Antibody variants against a Corynebacterium protein

The target is the methylated-DNA-[protein]-cysteine S-methyltransferase DNA binding domain-containing protein from Corynebacterium.

Target sequence: MSESPLVKRVLAVVAVIPPGNVTSYGEVAKVAGCGARNVGTVLKRHGAGTAWWRVVRADGTSHDPVRAADYWDREAIAHAGGRVKMHEHGIDTRELQELME

Starting antibody Fv, with each chain numbered sequentially: VH: EVQLLESGGGLVQPGGSLRLSCAASGFTFSSYVMSWVRQAPGKGLEWVSSISNDGGTTYYADSVKGRFTISRDNSKNTLYLQMNSLRAEDTAVYYCARGDSESRYYGGVLAVWGQGTTVTVSS VL: QAVLTQPASLSASPGASASLTCTLRSGFSIDYYFVYWYQQKPGSPPQYLLRYFSDSYKQQGSGVPSRFSGSKDASANAGILLISGLQSEDEADYYCMILDSSGEVFGGGTKLTVL

The structures and binding effects here are all model predictions, and experiments might show something different.

We begin with heavy-chain Y106F and light-chain Y57N. Y106 rests on target P19, while Y57 lies against target R9, A12 and M100. The result is a large predicted loss against the starting design, our parent, and the variant cannot be placed reliably on the target. A small, polar asparagine probably cannot cover the surface that the ring did, though either mutation could be responsible.

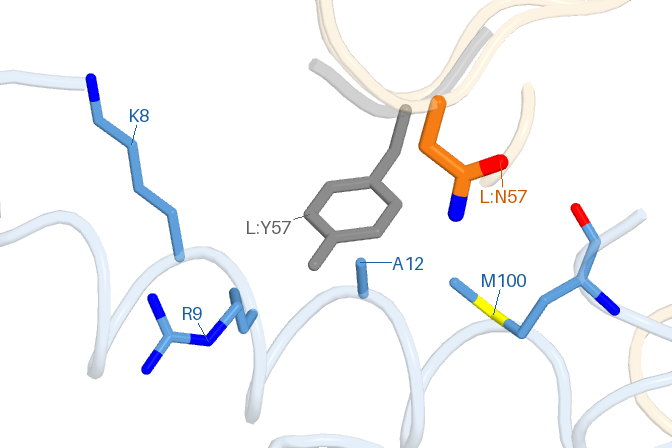
Light-chain Y57N is overlaid on the parent's pose near target K8, R9, A12 and M100, with the old side chain gray, the new one orange and target residues blue. Here and below, any dashes link polar atoms that lie close in one sampled model; the text follows the consensus of the predictions, so the two can differ.

The second trial is light-chain S101R, at a serine that hydrogen-bonds to target E75. It scores far below the parent, with no dependable pose. Arginine might seem a natural partner for glutamate, but target R54 and R74 are also nearby, so crowding or charge repulsion is plausible.

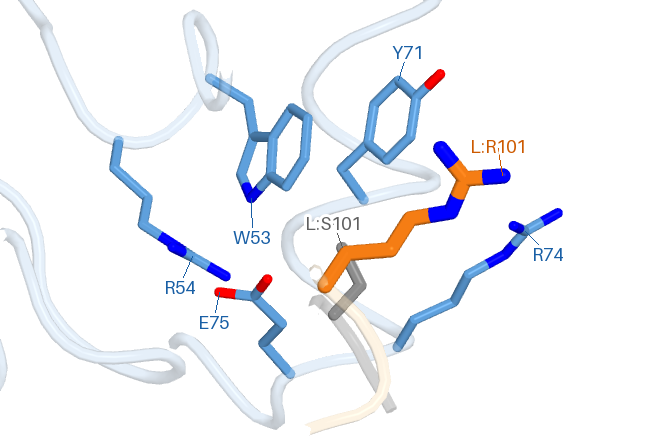
Light-chain S101R is shown with target W53, R54, R74 and E75.

Next we pair heavy-chain Y105I with light-chain F53V. Y105 touches target P18, I91, E95 and L99 and hydrogen-bonds to E95, while F53 covers target L11, A12 and A15. Predicted binding is greatly reduced, and the arrangement becomes uncertain. Both rings give way to shorter, branched side chains, which may lack the necessary reach.

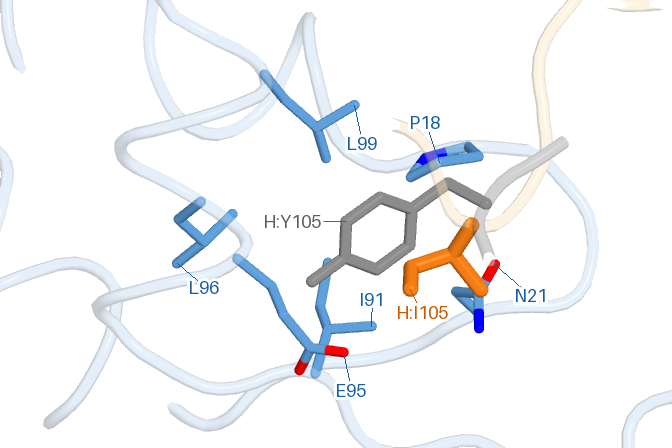
Heavy-chain Y105I is shown with target P18, I91, E95 and L99.

Now take heavy-chain Y106F with light-chain D31L. The original residues contact target P19 and M1, respectively. This pair comes out behind in the prediction, with no trustworthy structure to explain why. Y106F has appeared in two losses, but never alone, so we cannot assign it the blame.

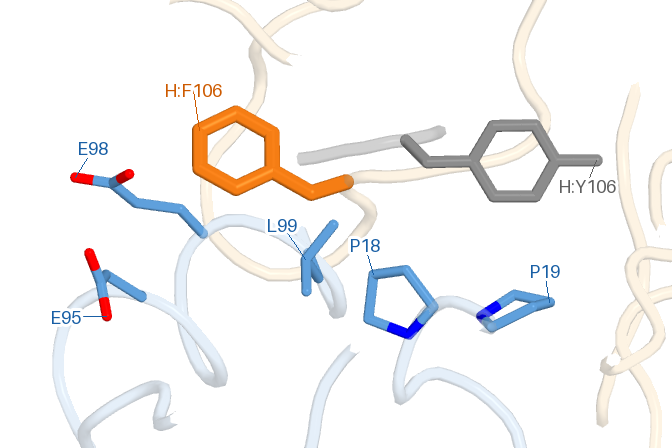
Heavy-chain Y106F is overlaid on the parent's pose near target P18, P19, E95 and L99.

Heavy-chain Y105F/V109I removes the hydroxyl that bonds to target E95 and enlarges a valine with no consistent target contact. Predicted binding is improved, and this becomes the parent. F105 sits against target P18, N21 and E95, and light-chain S101 picks up a contact with target W53. The hydrogen bond appears dispensable when the ring stays, although the gain belongs to the pair.

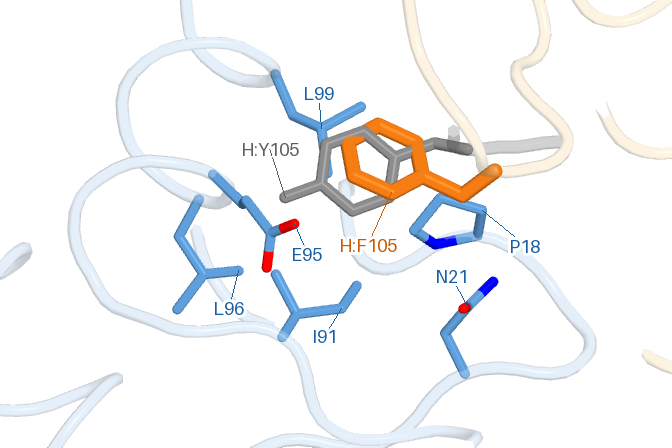
Heavy-chain Y105F is shown with target P18, N21, I91 and E95.

On that parent we try heavy-chain D100Q/Y106I. D100 has no regular partner on the target, and Y106 leans on target P19. The variant scores above the parent, so both mutations are carried forward. Q100 stays off the target, and I106 only grazes target P18, P19 and N21. Light-chain R51 regains a hydrogen bond to the backbone of target M100, while light-chain S101 loses target W53. These small shifts do not readily explain the gain.

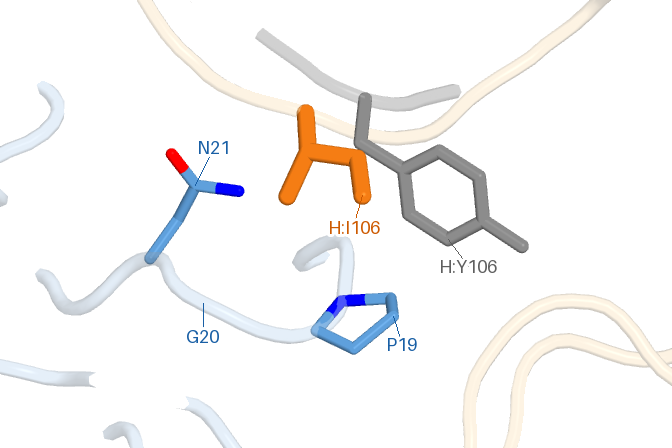
Heavy-chain Y106I is shown with target P19, G20 and N21.

The seventh trial combines heavy-chain R104H and light-chain L99I. R104 forms a salt bridge with target E95 and a hydrogen bond to the backbone of target G90, and the leucine touches target P19. Together they are predicted to impair binding severely. The isoleucine keeps its contact, and heavy-chain Q100 now meets target L99, but H104 merely brushes target N21 and E88. The likely cost is losing arginine's interactions, since histidine is shorter and mostly uncharged.

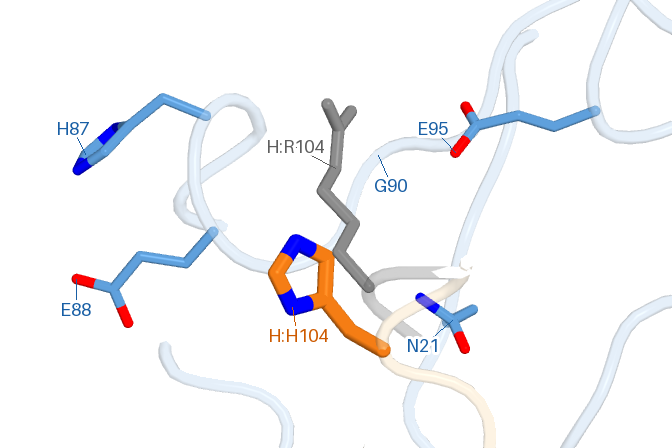
Heavy-chain R104H is shown with target N21, E88, G90 and E95.

In heavy-chain T57V/F105E, the threonine has no lasting target contact, whereas F105 in this parent lies against target N21, G90, I91 and E95. The variant falls far behind in the prediction and has no clear placement. A glutamate beside target E95 could be repelled, besides giving up the ring's packing.

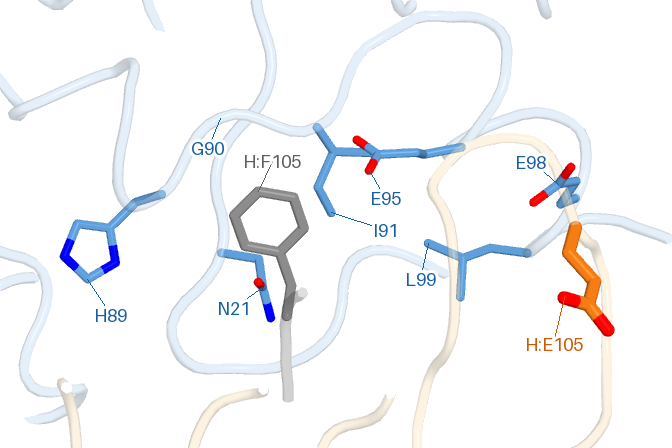
Heavy-chain F105E is overlaid on the parent's pose near target N21, G90, I91 and E95.

Next, heavy-chain F105Y returns a hydroxyl to that same ring, and light-chain S101R replaces a serine now touching target R74 and E75. We get a large predicted loss and an unresolved pose. S101R was very costly alone, which makes it the stronger suspect.

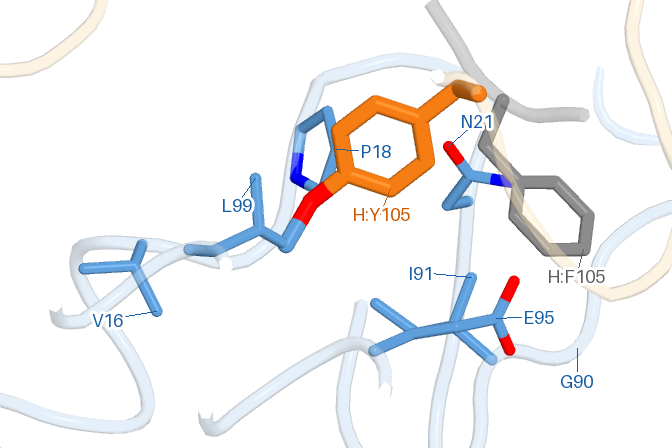
Heavy-chain F105Y is shown with target P18, N21, I91 and E95.

Heavy-chain F105Q/I106Q puts glutamine in place of both the ring on target I91 and E95 and the isoleucine skimming target P19. Predicted binding is sharply reduced. We have no reliable new contacts to inspect, but flexible polar side chains probably suit this partly nonpolar patch poorly.

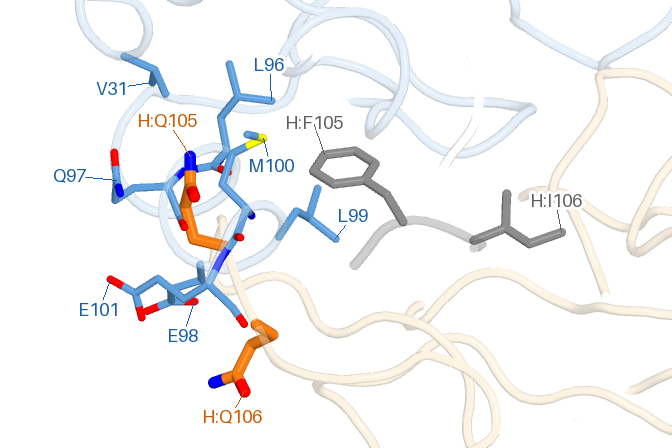
Heavy-chain F105Q/I106Q is overlaid on the parent's pose, with target L96, E98, L99 and M100 drawn.

At the same two positions, with the same contacts at stake, heavy-chain F105Y/I106Y brings back the starting tyrosines. It scores below the parent. Y105 touches target P18, N21, I91 and E95 and recovers its hydrogen bond to E95, and Y106 settles on target P19. An extra hydrogen bond need not mean a gain, perhaps because polar groups must shed water to form it.

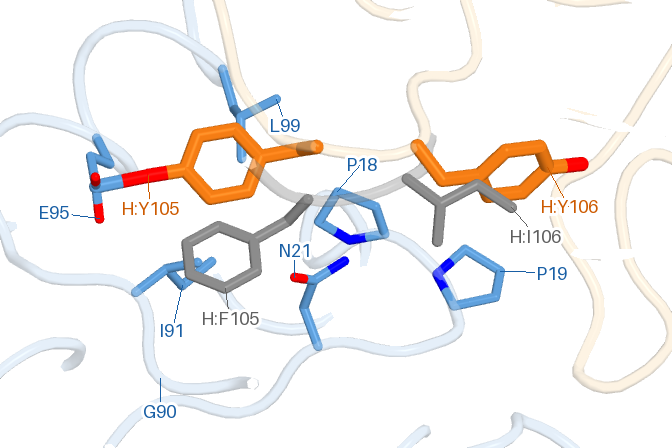
Heavy-chain F105Y/I106Y is shown with target P18, P19, N21, I91 and E95.

The twelfth trial joins heavy-chain G108Y to light-chain F34T. The glycine makes no persistent target contact, while F34 covers target A12, A15 and V16. The pair comes out far behind in the prediction, without a convincing pose. Threonine may leave that hydrophobic helix face uncovered, or tyrosine may crowd the heavy-chain loop.

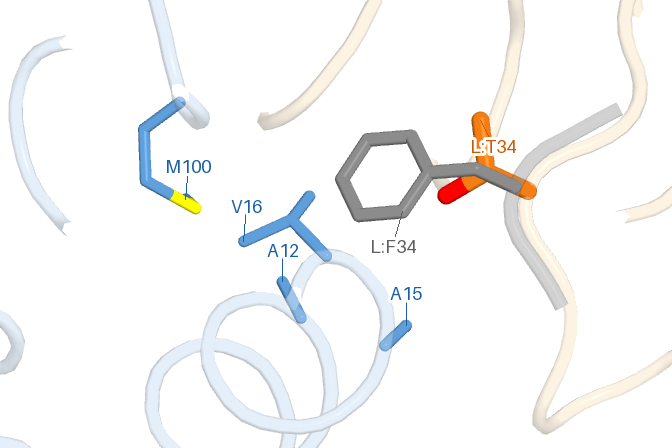
Light-chain F34T is shown with target A12, A15, V16 and M100.

Heavy-chain E102K reverses the charge of a residue in glancing contact with target E98. Predicted binding is essentially unchanged, and we keep the parent. The lysine's contact is just as faint, so the opposite charges may be too loosely associated to matter.

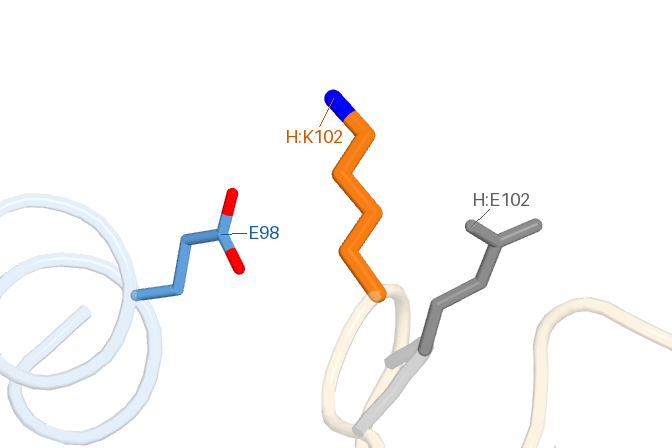
Heavy-chain E102K is shown with target E98.

Now heavy-chain F105Q comes with light-chain Y32V. F105 occupies the patch around target I91, while Y32 contacts target L11, H46, G49 and T50 and hydrogen-bonds to H46. This scores far below the parent, and its position on the target is uncertain. Losing a ring at either site could account for that.

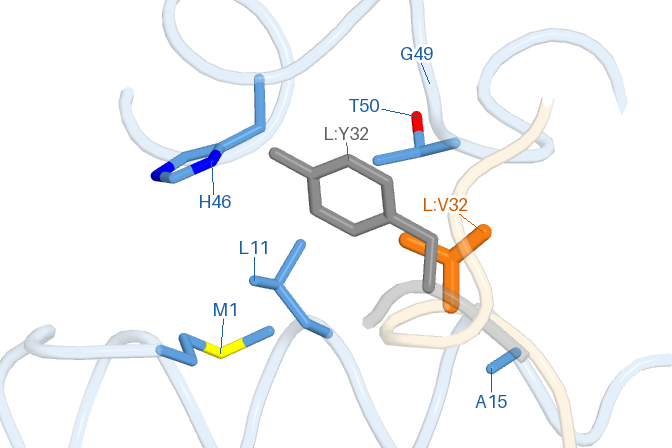
Light-chain Y32V is overlaid on the parent's pose near target L11, H46, G49 and T50.

Light-chain S101A takes just the hydroxyl off the serine beside target R74 and E75. It is predicted to impair binding. The alanine contacts target W53 instead. Taken with the arginine result, this suggests a position that prefers something both small and polar.

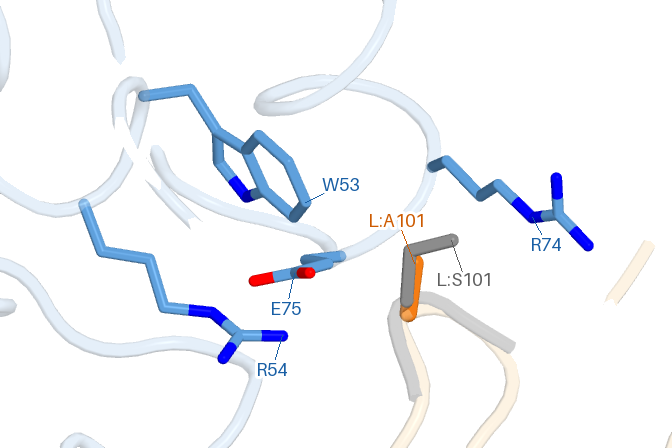
Light-chain S101A is shown with target W53, R54, R74 and E75.

Heavy-chain R104S/I106Y changes the arginine that engages target G90 and E95, along with the isoleucine lightly touching target P19. The predicted loss is large, and no well-defined pose emerges. As with histidine at 104, the missing salt bridge is a likely cause, though neither trial isolates it.

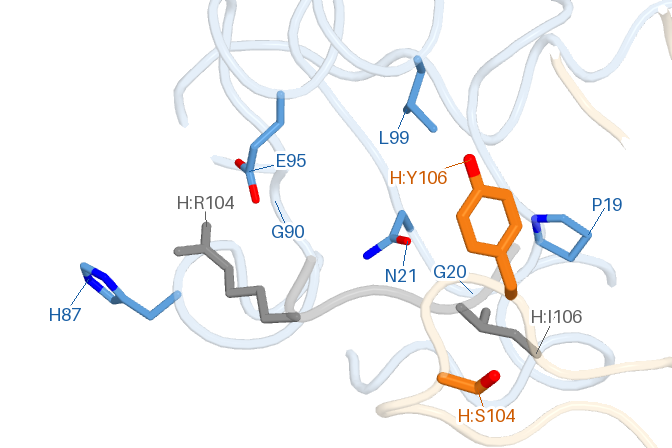
Heavy-chain R104S/I106Y is shown with target P19, N21, G90 and E95.

Light-chain E104L replaces a glutamate that has no sustained contact with the target. It comes out ahead in the prediction and is kept. The leucine also stays off the target, but heavy-chain I106 now rests more firmly on target P19. The effect may be indirect, through the way the antibody's loops fit together.

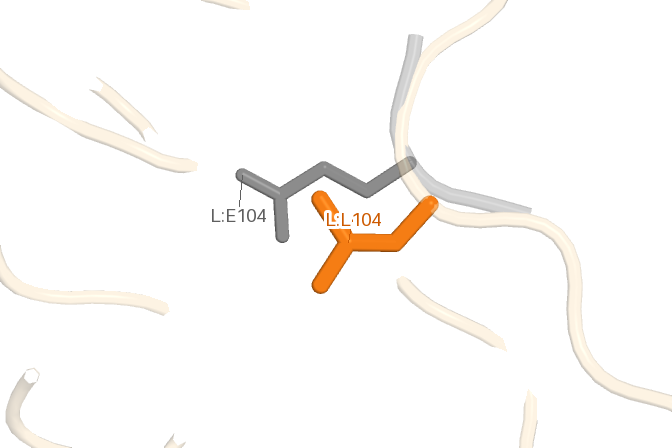
Light-chain E104L is shown with no target residue close enough to draw.

That variant is the best overall and scores far above the start. It carries heavy-chain D100Q/Y105F/Y106I/V109I and light-chain E104L.

Final sequence: VH: EVQLLESGGGLVQPGGSLRLSCAASGFTFSSYVMSWVRQAPGKGLEWVSSISNDGGTTYYADSVKGRFTISRDNSKNTLYLQMNSLRAEDTAVYYCARGQSESRFIGGILAVWGQGTTVTVSS VL: QAVLTQPASLSASPGASASLTCTLRSGFSIDYYFVYWYQQKPGSPPQYLLRYFSDSYKQQGSGVPSRFSGSKDASANAGILLISGLQSEDEADYYCMILDSSGLVFGGGTKLTVL

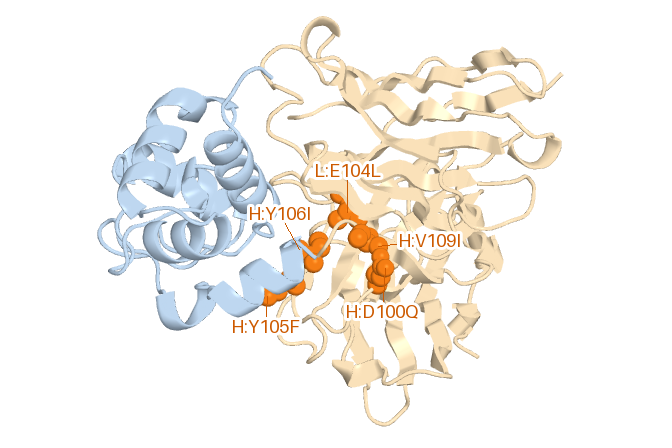
The whole final complex is shown with the target pale blue, the binder pale orange and side chains that differ from the start as orange spheres.

So what does this target want? The predictions favor light-chain aromatics Y32, F34, F53 and Y57 along the target helix from R9 to V16, with light-chain R51 bonding to the backbone of target L99 and M100. Every trial that removes one of those rings loses heavily, though each includes a second mutation. At light-chain 101, beside target E75, they favor serine over both arginine and alanine.

On the heavy chain, they favor arginine at 104 for the salt bridge to target E95, and a ring at 105 against target P18, I91 and L99. Phenylalanine there, with isoleucine at 106 by target P19, does better than two tyrosines. Away from direct contact, leucine is preferred to glutamate at light-chain 104. The changes to avoid, by these predictions, are shrinking the interface rings, putting glutamate or glutamine at heavy-chain 105, and giving up the arginine next to it.